# Mutating a minibinder against FliJ

The target is the flagellar protein FliJ from Meiothermus: MTADFAEQRRRRLLEIPVEIARINRQLVAMRAERDNTERALKRRETYVRQGARLRESYKQLKSEAERTDYLRVQVYEDIEYEHLADRLEQIAVQIDKLVFEKDALEHERKALYAALISYAAEIFEKKIDEKTLADMAGRGRVLS

The starting minibinder is: MSLKELEKEEKYIKKKLKKALDKLKDLVDDDADDEVMEEAAEDVFDLIDELIEVEALIAEKKNQ

This is the structural model for those sequences.
């Protein structure tokens, strides 16, 4: 591993926690929006059901099964209910994408630490030739 | 510094580096907090920088 390659990995290690913190802030916001959307969905369902119960077509129904089916259909056909359900699905997809990105960054961080620990161990055991060590000494002064 | 003094310094830095590496490895394996891992990693890289400098000085002395 060259000194330039090791330096790039050190810089990346400093960047990853910042990126993870950004994702965590986005996850908090998205989960709050999910919770708000779920509450709005429940309120809209109640509103639609209450309005449907006032209709003559509902009042004419004679069985409990018919009334239950009628109310269910009215909710699922409601445009605002459908928009809220679609938004909730979109939020779920965004949360999944953010979690995947965060997991990838955590794996990259661990792989970067493992690579740099291996690099340090090679220097410690003098497995790197003198020319490579001279190049590293030049890069080390720049880093510090 | 004499070559003997530089070689003594090299051994001292290597001892500290081994200890710092073992600490960093344990923290990475335990998935410790970012701040703790960054501090441990900085200690390791500071010691690597010192070791590289000392080894370069040793090489210069051997060429004289």
């Amino acid at each position: 591993m060259t000194a330039d390659f090791a330096e790039q990995r050190r810089r990346r290690l400093l960047e990853i926690p910042v990126e993870i913190a950004r994702i965590n802030r986005q996850l908090v916001a998205m989960r709050a929006e999910r919770d708000n959307t779920e509450r709005a969905l429940k309120r809209r369902e109640t509103y639609v059901r209450q309005g449907a119960r006032l209709r003559e077509s509902y009042k004419q129904l004679k069985s409990e099964a018919e009334r239950t089916d009628y109310l269910r259909v009215q909710v699922y056909e409601d445009i605002e209910y459908e928009h809220l359900a679609d938004r909730l699905e979109q939020i779920a997809v965004q949360i999944d994408k953010l979690v995947f990105e965060k997991d990838a960054l955590e794996h990259e961080r661990k792989a970067l630490y493992a690579a740099l620990i291996s690099y340090a161990a090679e220097i410690f055991e003098k497995k790197i030739d003198e020319k490579t060590l001279a190049d590293m000494a030049g890069r080390g002064r720049v880093l510090s | 510094m004499s070559l003997k003094e530089l070689e003594k310094e090299e051994k001292y830095i290597k001892k500290k580096l081994k200890k710092a590496l073992d600490k960093l490895k344990d923290l990475v394996d335990d998935d410790a907090d970012d701040e703790v891992m960054e501090e441990a990693a900085e200690d390791v890289f500071d010691l690597i920088d010192e070791l590289i400098e000392v080894e370069a000085l040793i090489a210069e002395k051997k060429n004289q």

The structures and binding outcomes here are all predictions, with no affinity measurements behind them.

## The binder's two helices

The first candidate is Leu21Lys, in binder helix 1. The starting design has no reliable docking position, so Leu21 has no known partner. The candidate ranks lower. It also fails to dock convincingly, leaving no contacts to explain the drop.

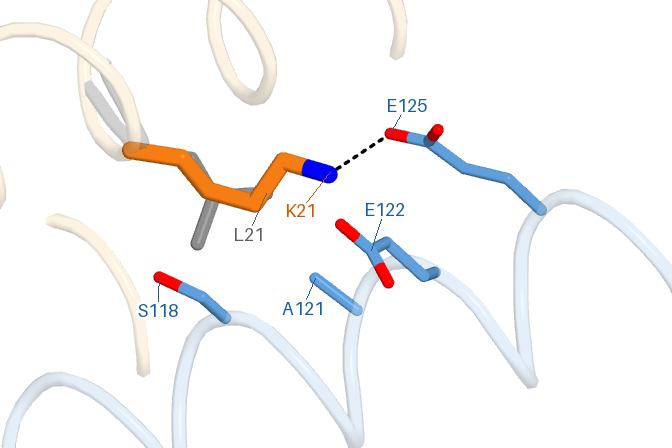
Leu21Lys in an overlay near target Ala121 and Glu122, with the old side chain gray, the new one orange and target residues blue. Only one of the repeated predictions is pictured each time, with dashes for its possible hydrogen bonds; a bond that most other predictions lack is treated as absent in the text.

Val28Ala + Asp34Thr + Ala56Phe changes both helices, again at residues with no established contacts. Predicted affinity falls, so the start remains the best design so far. The placement is still too uncertain to suggest why.

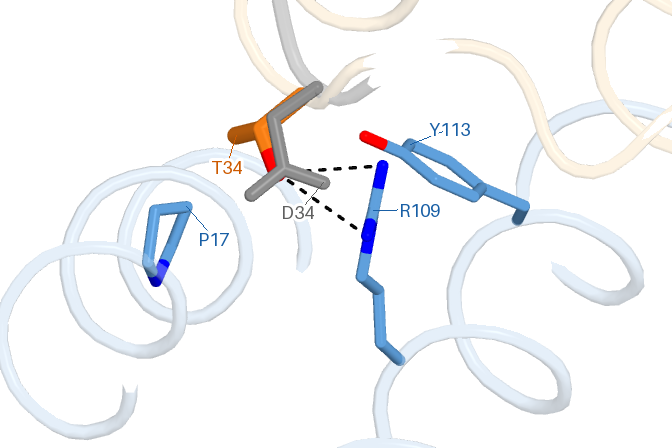
Asp34Thr with target Pro17, Arg109 and Tyr113.

Phe45Tyr adds a hydroxyl to a helix 2 ring whose partners are likewise unknown. Predicted affinity rises sharply, and the mutation is kept. The binder now docks convincingly, with Tyr45 against target Arg10, Leu116 and Tyr119. Tyrosine may suit this partly polar site better than phenylalanine, although no hydrogen bond appears to support that idea.

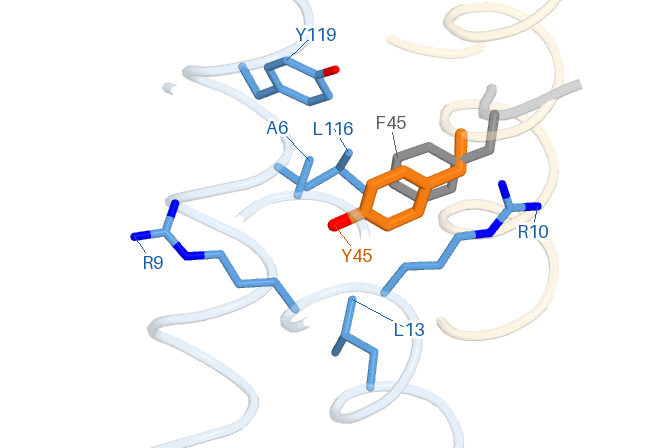
Phe45Tyr among target Arg10, Leu116 and Tyr119.

## Around target Tyr113, Ala120 and Phe124

Leu21Ile reshapes a residue resting on target Ile117 and Ala120. The ranking is essentially unchanged, and Leu21 stays. Ile21 touches only Ala120, while binder Lys14 gains a hydrogen bond to the target's Phe124 backbone and binder Ala56 meets target Met136. These changes may cancel out.

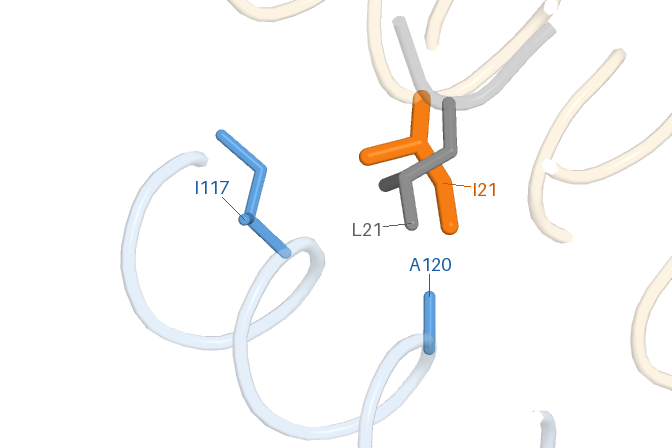
Leu21Ile beside target Ile117 and Ala120.

Glu38Asp shortens an acid that lies against target Leu14. Predicted affinity holds steady, and the mutation is not adopted. Asp38 hydrogen-bonds to target Tyr113 instead, apparently an even trade.

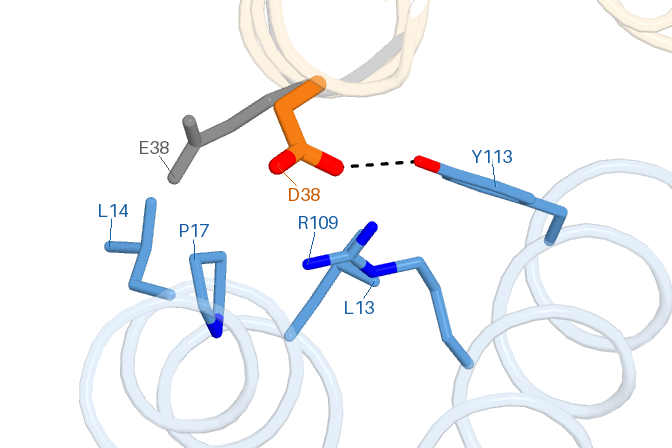
Glu38Asp near target Leu14 and Tyr113.

In Lys14Gln + Leu17Glu + Val28Ala, the original Lys14 and Leu17 cover target Phe124, with Lys14 also near the like-charged target Lys126. Val28 touches target Tyr113. This candidate ranks far lower. No reliable docking remains, and a charge against Phe124 plus a smaller side chain at Tyr113 may outweigh any relief from repulsion.

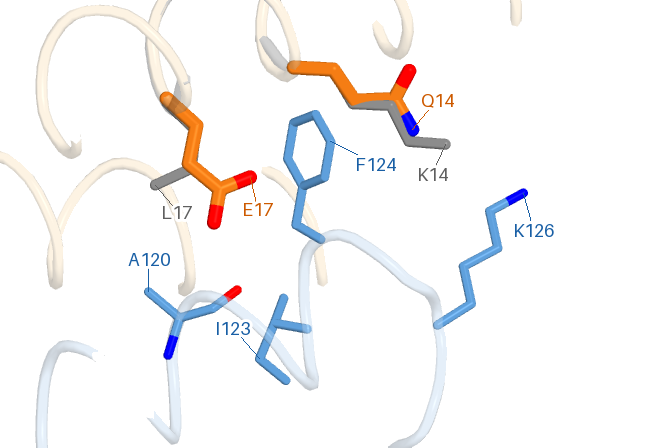
Lys14Gln and Leu17Glu superimposed near target Ile123, Phe124 and Lys126.

## Helix 2, from target Arg10 to Leu116

Glu42Asp + Tyr45Asn + Asp49His alters the cluster around target Arg10. Both acids form salt bridges with it, Glu42 also touches target Leu14, and Tyr45 lies against target Arg10, Leu116 and Tyr119. Predicted affinity drops steeply. The binder has no settled position, plausibly because it gives up the ring and an acid while shortening the other acid.

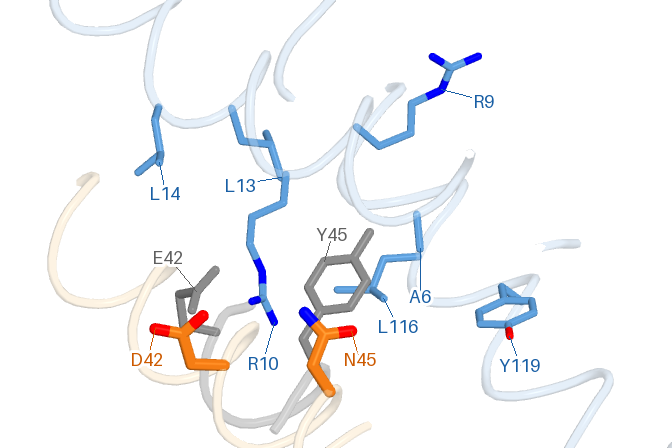
Tyr45Asn and Glu42Asp with target Arg10, Leu14, Leu116 and Tyr119.

Next is Met37Ile + Ala41Leu + Val44Arg. Met37 and Ala41 sit on target Tyr113, and Val44 on target Leu116. The result is a much lower ranking. The binder docks differently, with Ile37 on target Ala111, Leu41 on target Ala111 and Leu112, and Arg44 paired with target Glu108. Added bulk and charge may not fit the original site, and the new salt bridge does not compensate.

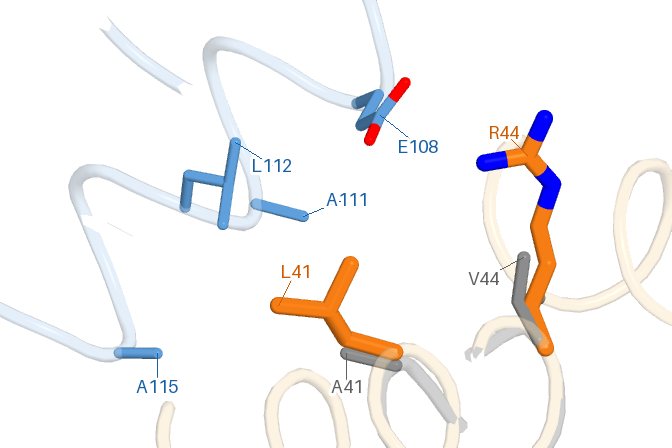
Ala41Leu and Val44Arg in an overlay with target Glu108, Ala111 and Leu112.

Met37Phe + Glu42Gln + Ile48Gln involves Met37 on target Tyr113, Glu42 on target Arg10 and Leu14, and Ile48 on target Tyr119, Ala120 and Ile123. Predicted affinity falls a long way. Docking becomes uncertain, perhaps because Gln42 cannot form a salt bridge and Gln48 brings a polar amide into a greasy patch.

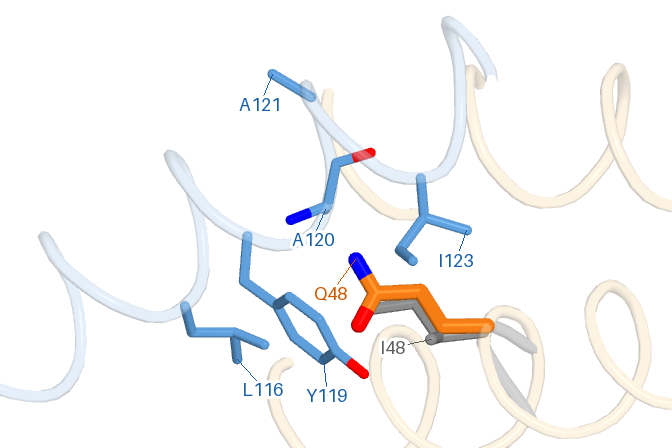
Ile48Gln superimposed near target Tyr119, Ala120 and Ile123.

Ala41Val enlarges a small residue facing target Tyr113. It ranks about level, so Ala41 remains. Val41 reaches target Leu116 as well, and binder Ile52, Glu55 and Ala59 pick up target Ala137, Leu133 and Glu130, respectively. There seems to be room for valine, but extra contacts do not guarantee a gain.

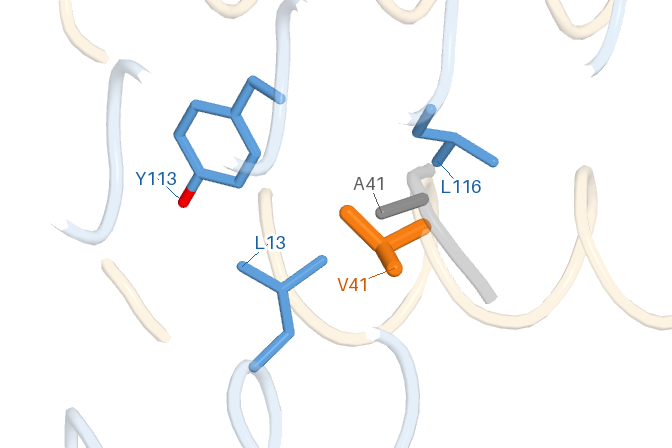
Ala41Val beside target Tyr113 and Leu116.

## Helix 1 along target Leu116 to Lys126

Lys18Gln + Leu24Glu + Glu38Ser replaces Lys18 on target Phe124, Leu24 on target Leu116 and Ile117, and Glu38 on target Leu14. The ranking falls sharply. No dependable complex forms in the prediction. Burying Glu24 against hydrophobic side chains is a likely cost, though the other mutations may contribute.

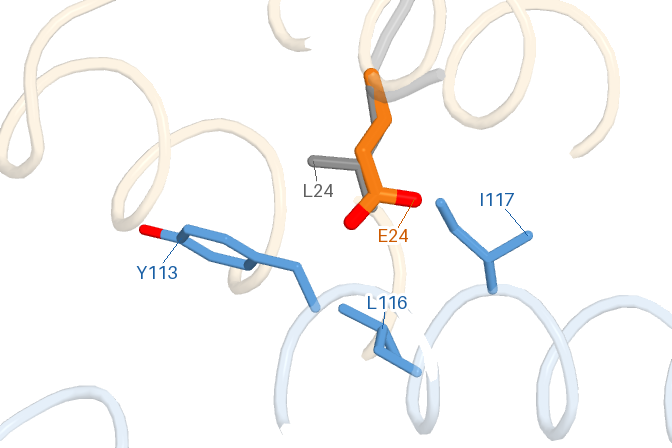
Leu24Glu superimposed near target Tyr113, Leu116 and Ile117.

With Glu10Arg + Leu21Ala + Val44His, the contacts at stake are Glu10's salt bridge to target Lys126, Leu21's hold on target Ile117 and Ala120, and Val44's on target Leu116. Predicted affinity is much lower. The binder's placement is again unresolved. Arg10 in the binder could repel target Lys126, while Ala21 and His44 probably offer poorer hydrophobic cover.

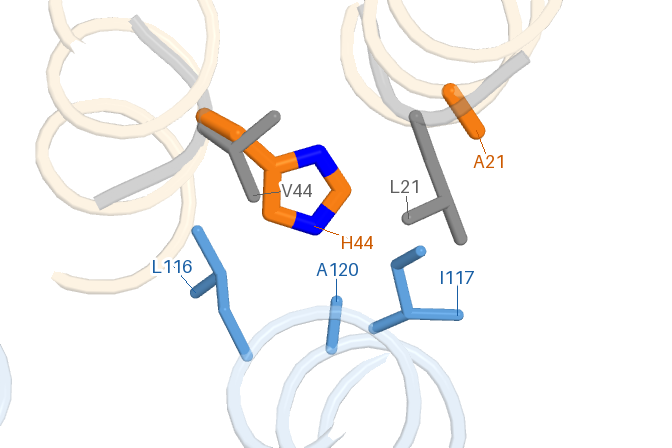
Leu21Ala and Val44His superimposed near target Leu116, Ile117 and Ala120.

## From target Arg109 to Ala120

Met37Thr + Glu38Asp + Ala59Gln changes Met37 on target Tyr113, Glu38 on target Leu14, and Ala59, which has no consistent partner. It ranks higher and becomes the best design so far. Thr37 still touches Tyr113, Asp38 hydrogen-bonds to it, and Gln59 remains free. Binder Asp31 gains a salt bridge to target Lys110, while binder Glu42 leaves Leu14. Since Glu38Asp alone is neutral, the gain probably needs at least one companion mutation, perhaps Thr37 letting this end settle differently.

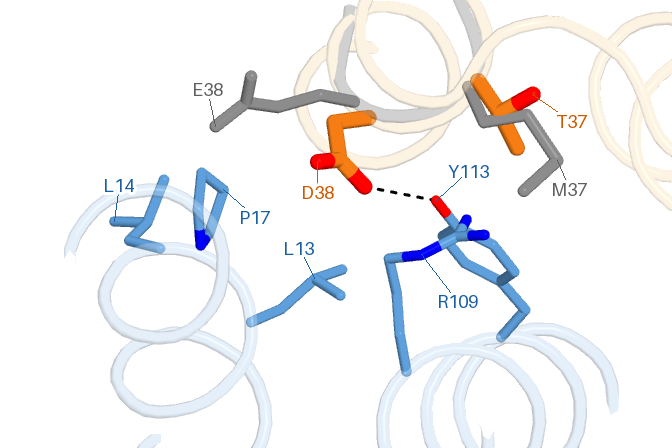
Glu38Asp and Met37Thr around target Leu14, Arg109 and Tyr113.

Lys25Gln + Val44Leu + Leu51Met alters residues lying on target Ile117, Leu116 and Ile123, respectively. Predicted affinity rises, and all three are carried forward. Gln25 keeps Ile117, Leu44 spans Leu116 and Ala120, and Met51 touches Ile123 and target Lys126. Elsewhere, binder Leu17 gains Ile123, Leu21 trades Ile117 for target Ala121, and Glu53 meets target Met136. Longer nonpolar side chains may fill the interface better, but no mutation is tested alone.

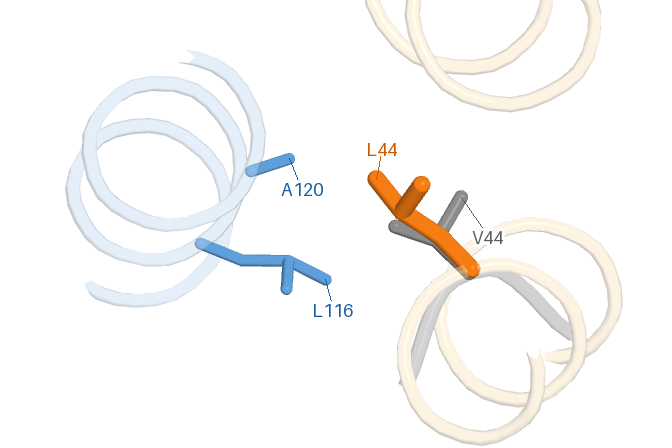
Val44Leu beside target Leu116 and Ala120.

Asp34Asn neutralizes a residue that leans on target Arg109 and forms a salt bridge with it. The ranking hardly moves, and Asp34 is retained. Asn34 still touches Arg109 and hydrogen-bonds to target Glu106, which may replace the lost attraction.

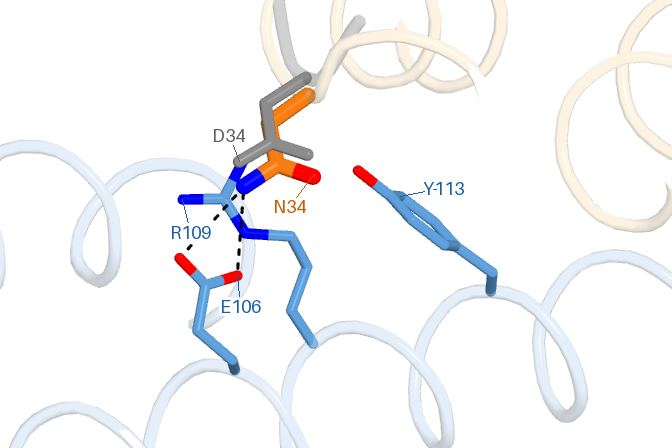
Asp34Asn with target Glu106, Arg109 and Tyr113.

## Target Ile123 and Arg10

Leu17Arg + Tyr45Phe + Ile52Tyr replaces Leu17 on target Ile123 and Phe124, Tyr45 on target Arg10 and Leu116, and Ile52 among target Ile123, Ile128, Thr132 and Met136. Predicted affinity plunges. Reliable docking disappears, consistent with undoing the earlier Phe45Tyr gain, although a charge at 17 or crowding at 52 could also be responsible.

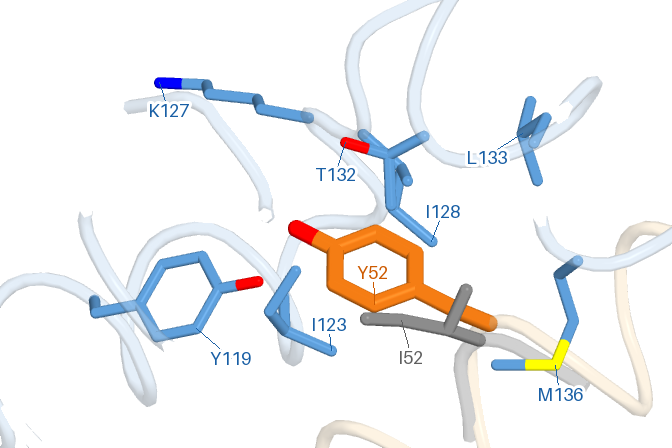
Ile52Tyr superimposed among target Ile123, Ile128, Thr132 and Met136.

In Glu10Ile + Asp46Leu + Met51Phe, the outgoing Glu10 and Asp46 form salt bridges to target Lys126 and Arg10, respectively, and Met51 touches target Ile123 and Lys126. The candidate ranks lower. Ile10 finds no steady partner, Leu46 only grazes Arg10, and Phe51 lies on Ile123 and target Lys127. Binder Leu21 and Val28 gain target Ile117 and Glu55 gains Lys127, but Leu17 and Ile52 leave Ile123, and Ile52 also loses target Ile128. The missing salt bridges probably contribute to the drop.

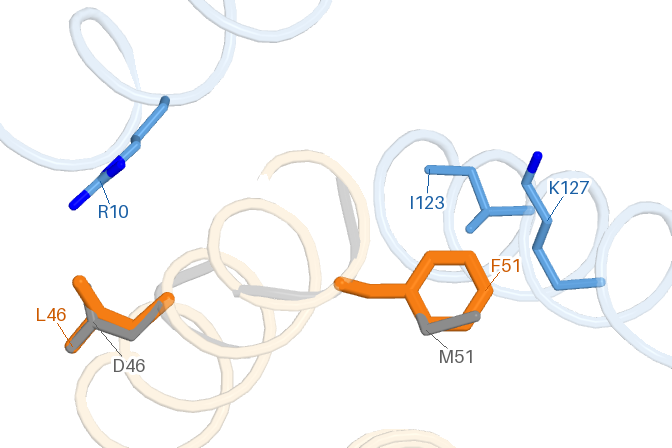
Met51Phe and Asp46Leu in an overlay with target Arg10, Ile123 and Lys127.

Val28Asp + Asp46Tyr + Ile48Ala changes Val28 on target Tyr113, Asp46 paired with target Arg10, and Ile48 on target Tyr119 and Ala120. Predicted affinity falls. Asp28 keeps Tyr113 and adds a salt bridge and backbone hydrogen bond to target Lys110, while Ala48 touches Tyr119 and target Ile123. Binder Tyr45 gains target Ala6 and a hydrogen bond to target Glu7. However, Tyr46 scarcely reaches Arg10, and binder Asp49 loses its salt bridge there. Weaker charge pairing and less bulk at 48 may outweigh the additions.

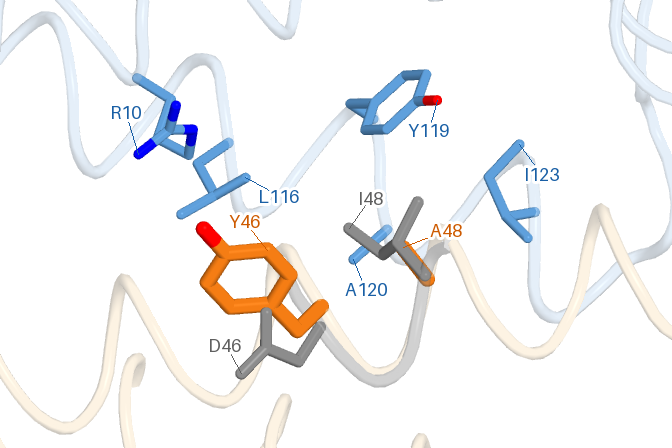
Ile48Ala and Asp46Tyr with target Arg10, Tyr119, Ala120 and Ile123.

## What FliJ wants from a binder

The best design overall carries Lys25Gln + Met37Thr + Glu38Asp + Val44Leu + Phe45Tyr + Leu51Met + Ala59Gln. It ranks far above the start and has a confidently predicted interface.

Its sequence is: MSLKELEKEEKYIKKKLKKALDKLQDLVDDDADDEVTDEAAEDLYDLIDEMIEVEALIQEKKNQ

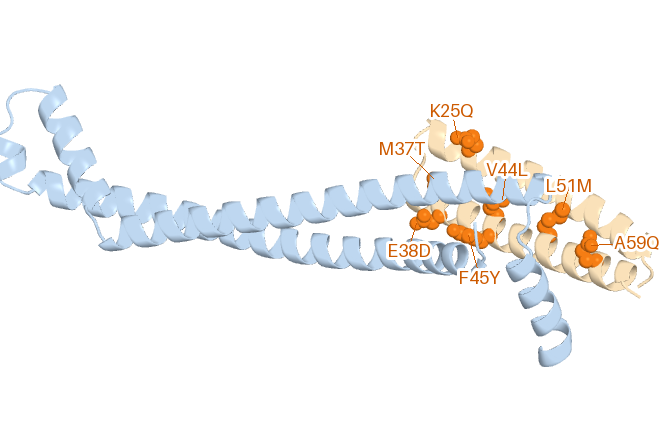
The final complex, with the target pale blue, the binder pale orange and side chains that differ from the start as orange spheres.

The predictions most clearly favor tyrosine at binder position 45, against target Arg10 and Leu116, the only mutation here that helps on its own. They also favor acids at binder 42, 46 and 49 around Arg10, and at binder 10 facing target Lys126. Binder Asp31 pairs with target Lys110, while position 34 accepts aspartate or asparagine beside target Arg109.

The core appears to need nonpolar side chains at binder 17, 21, 24, 44, 48, 51 and 52, covering the target from Leu116 to Phe124 and on to Ile128 and Met136. Around target Tyr113, the favored design has compact residues: Val28, Thr37, Asp38 and Ala41, with valine also tolerated at 41.

The predictions argue against putting charged or polar groups in that core, shrinking its side chains, or removing the acids around target Arg10. Most of those warnings come from combined mutations, so they are firmer for each region than for any single position.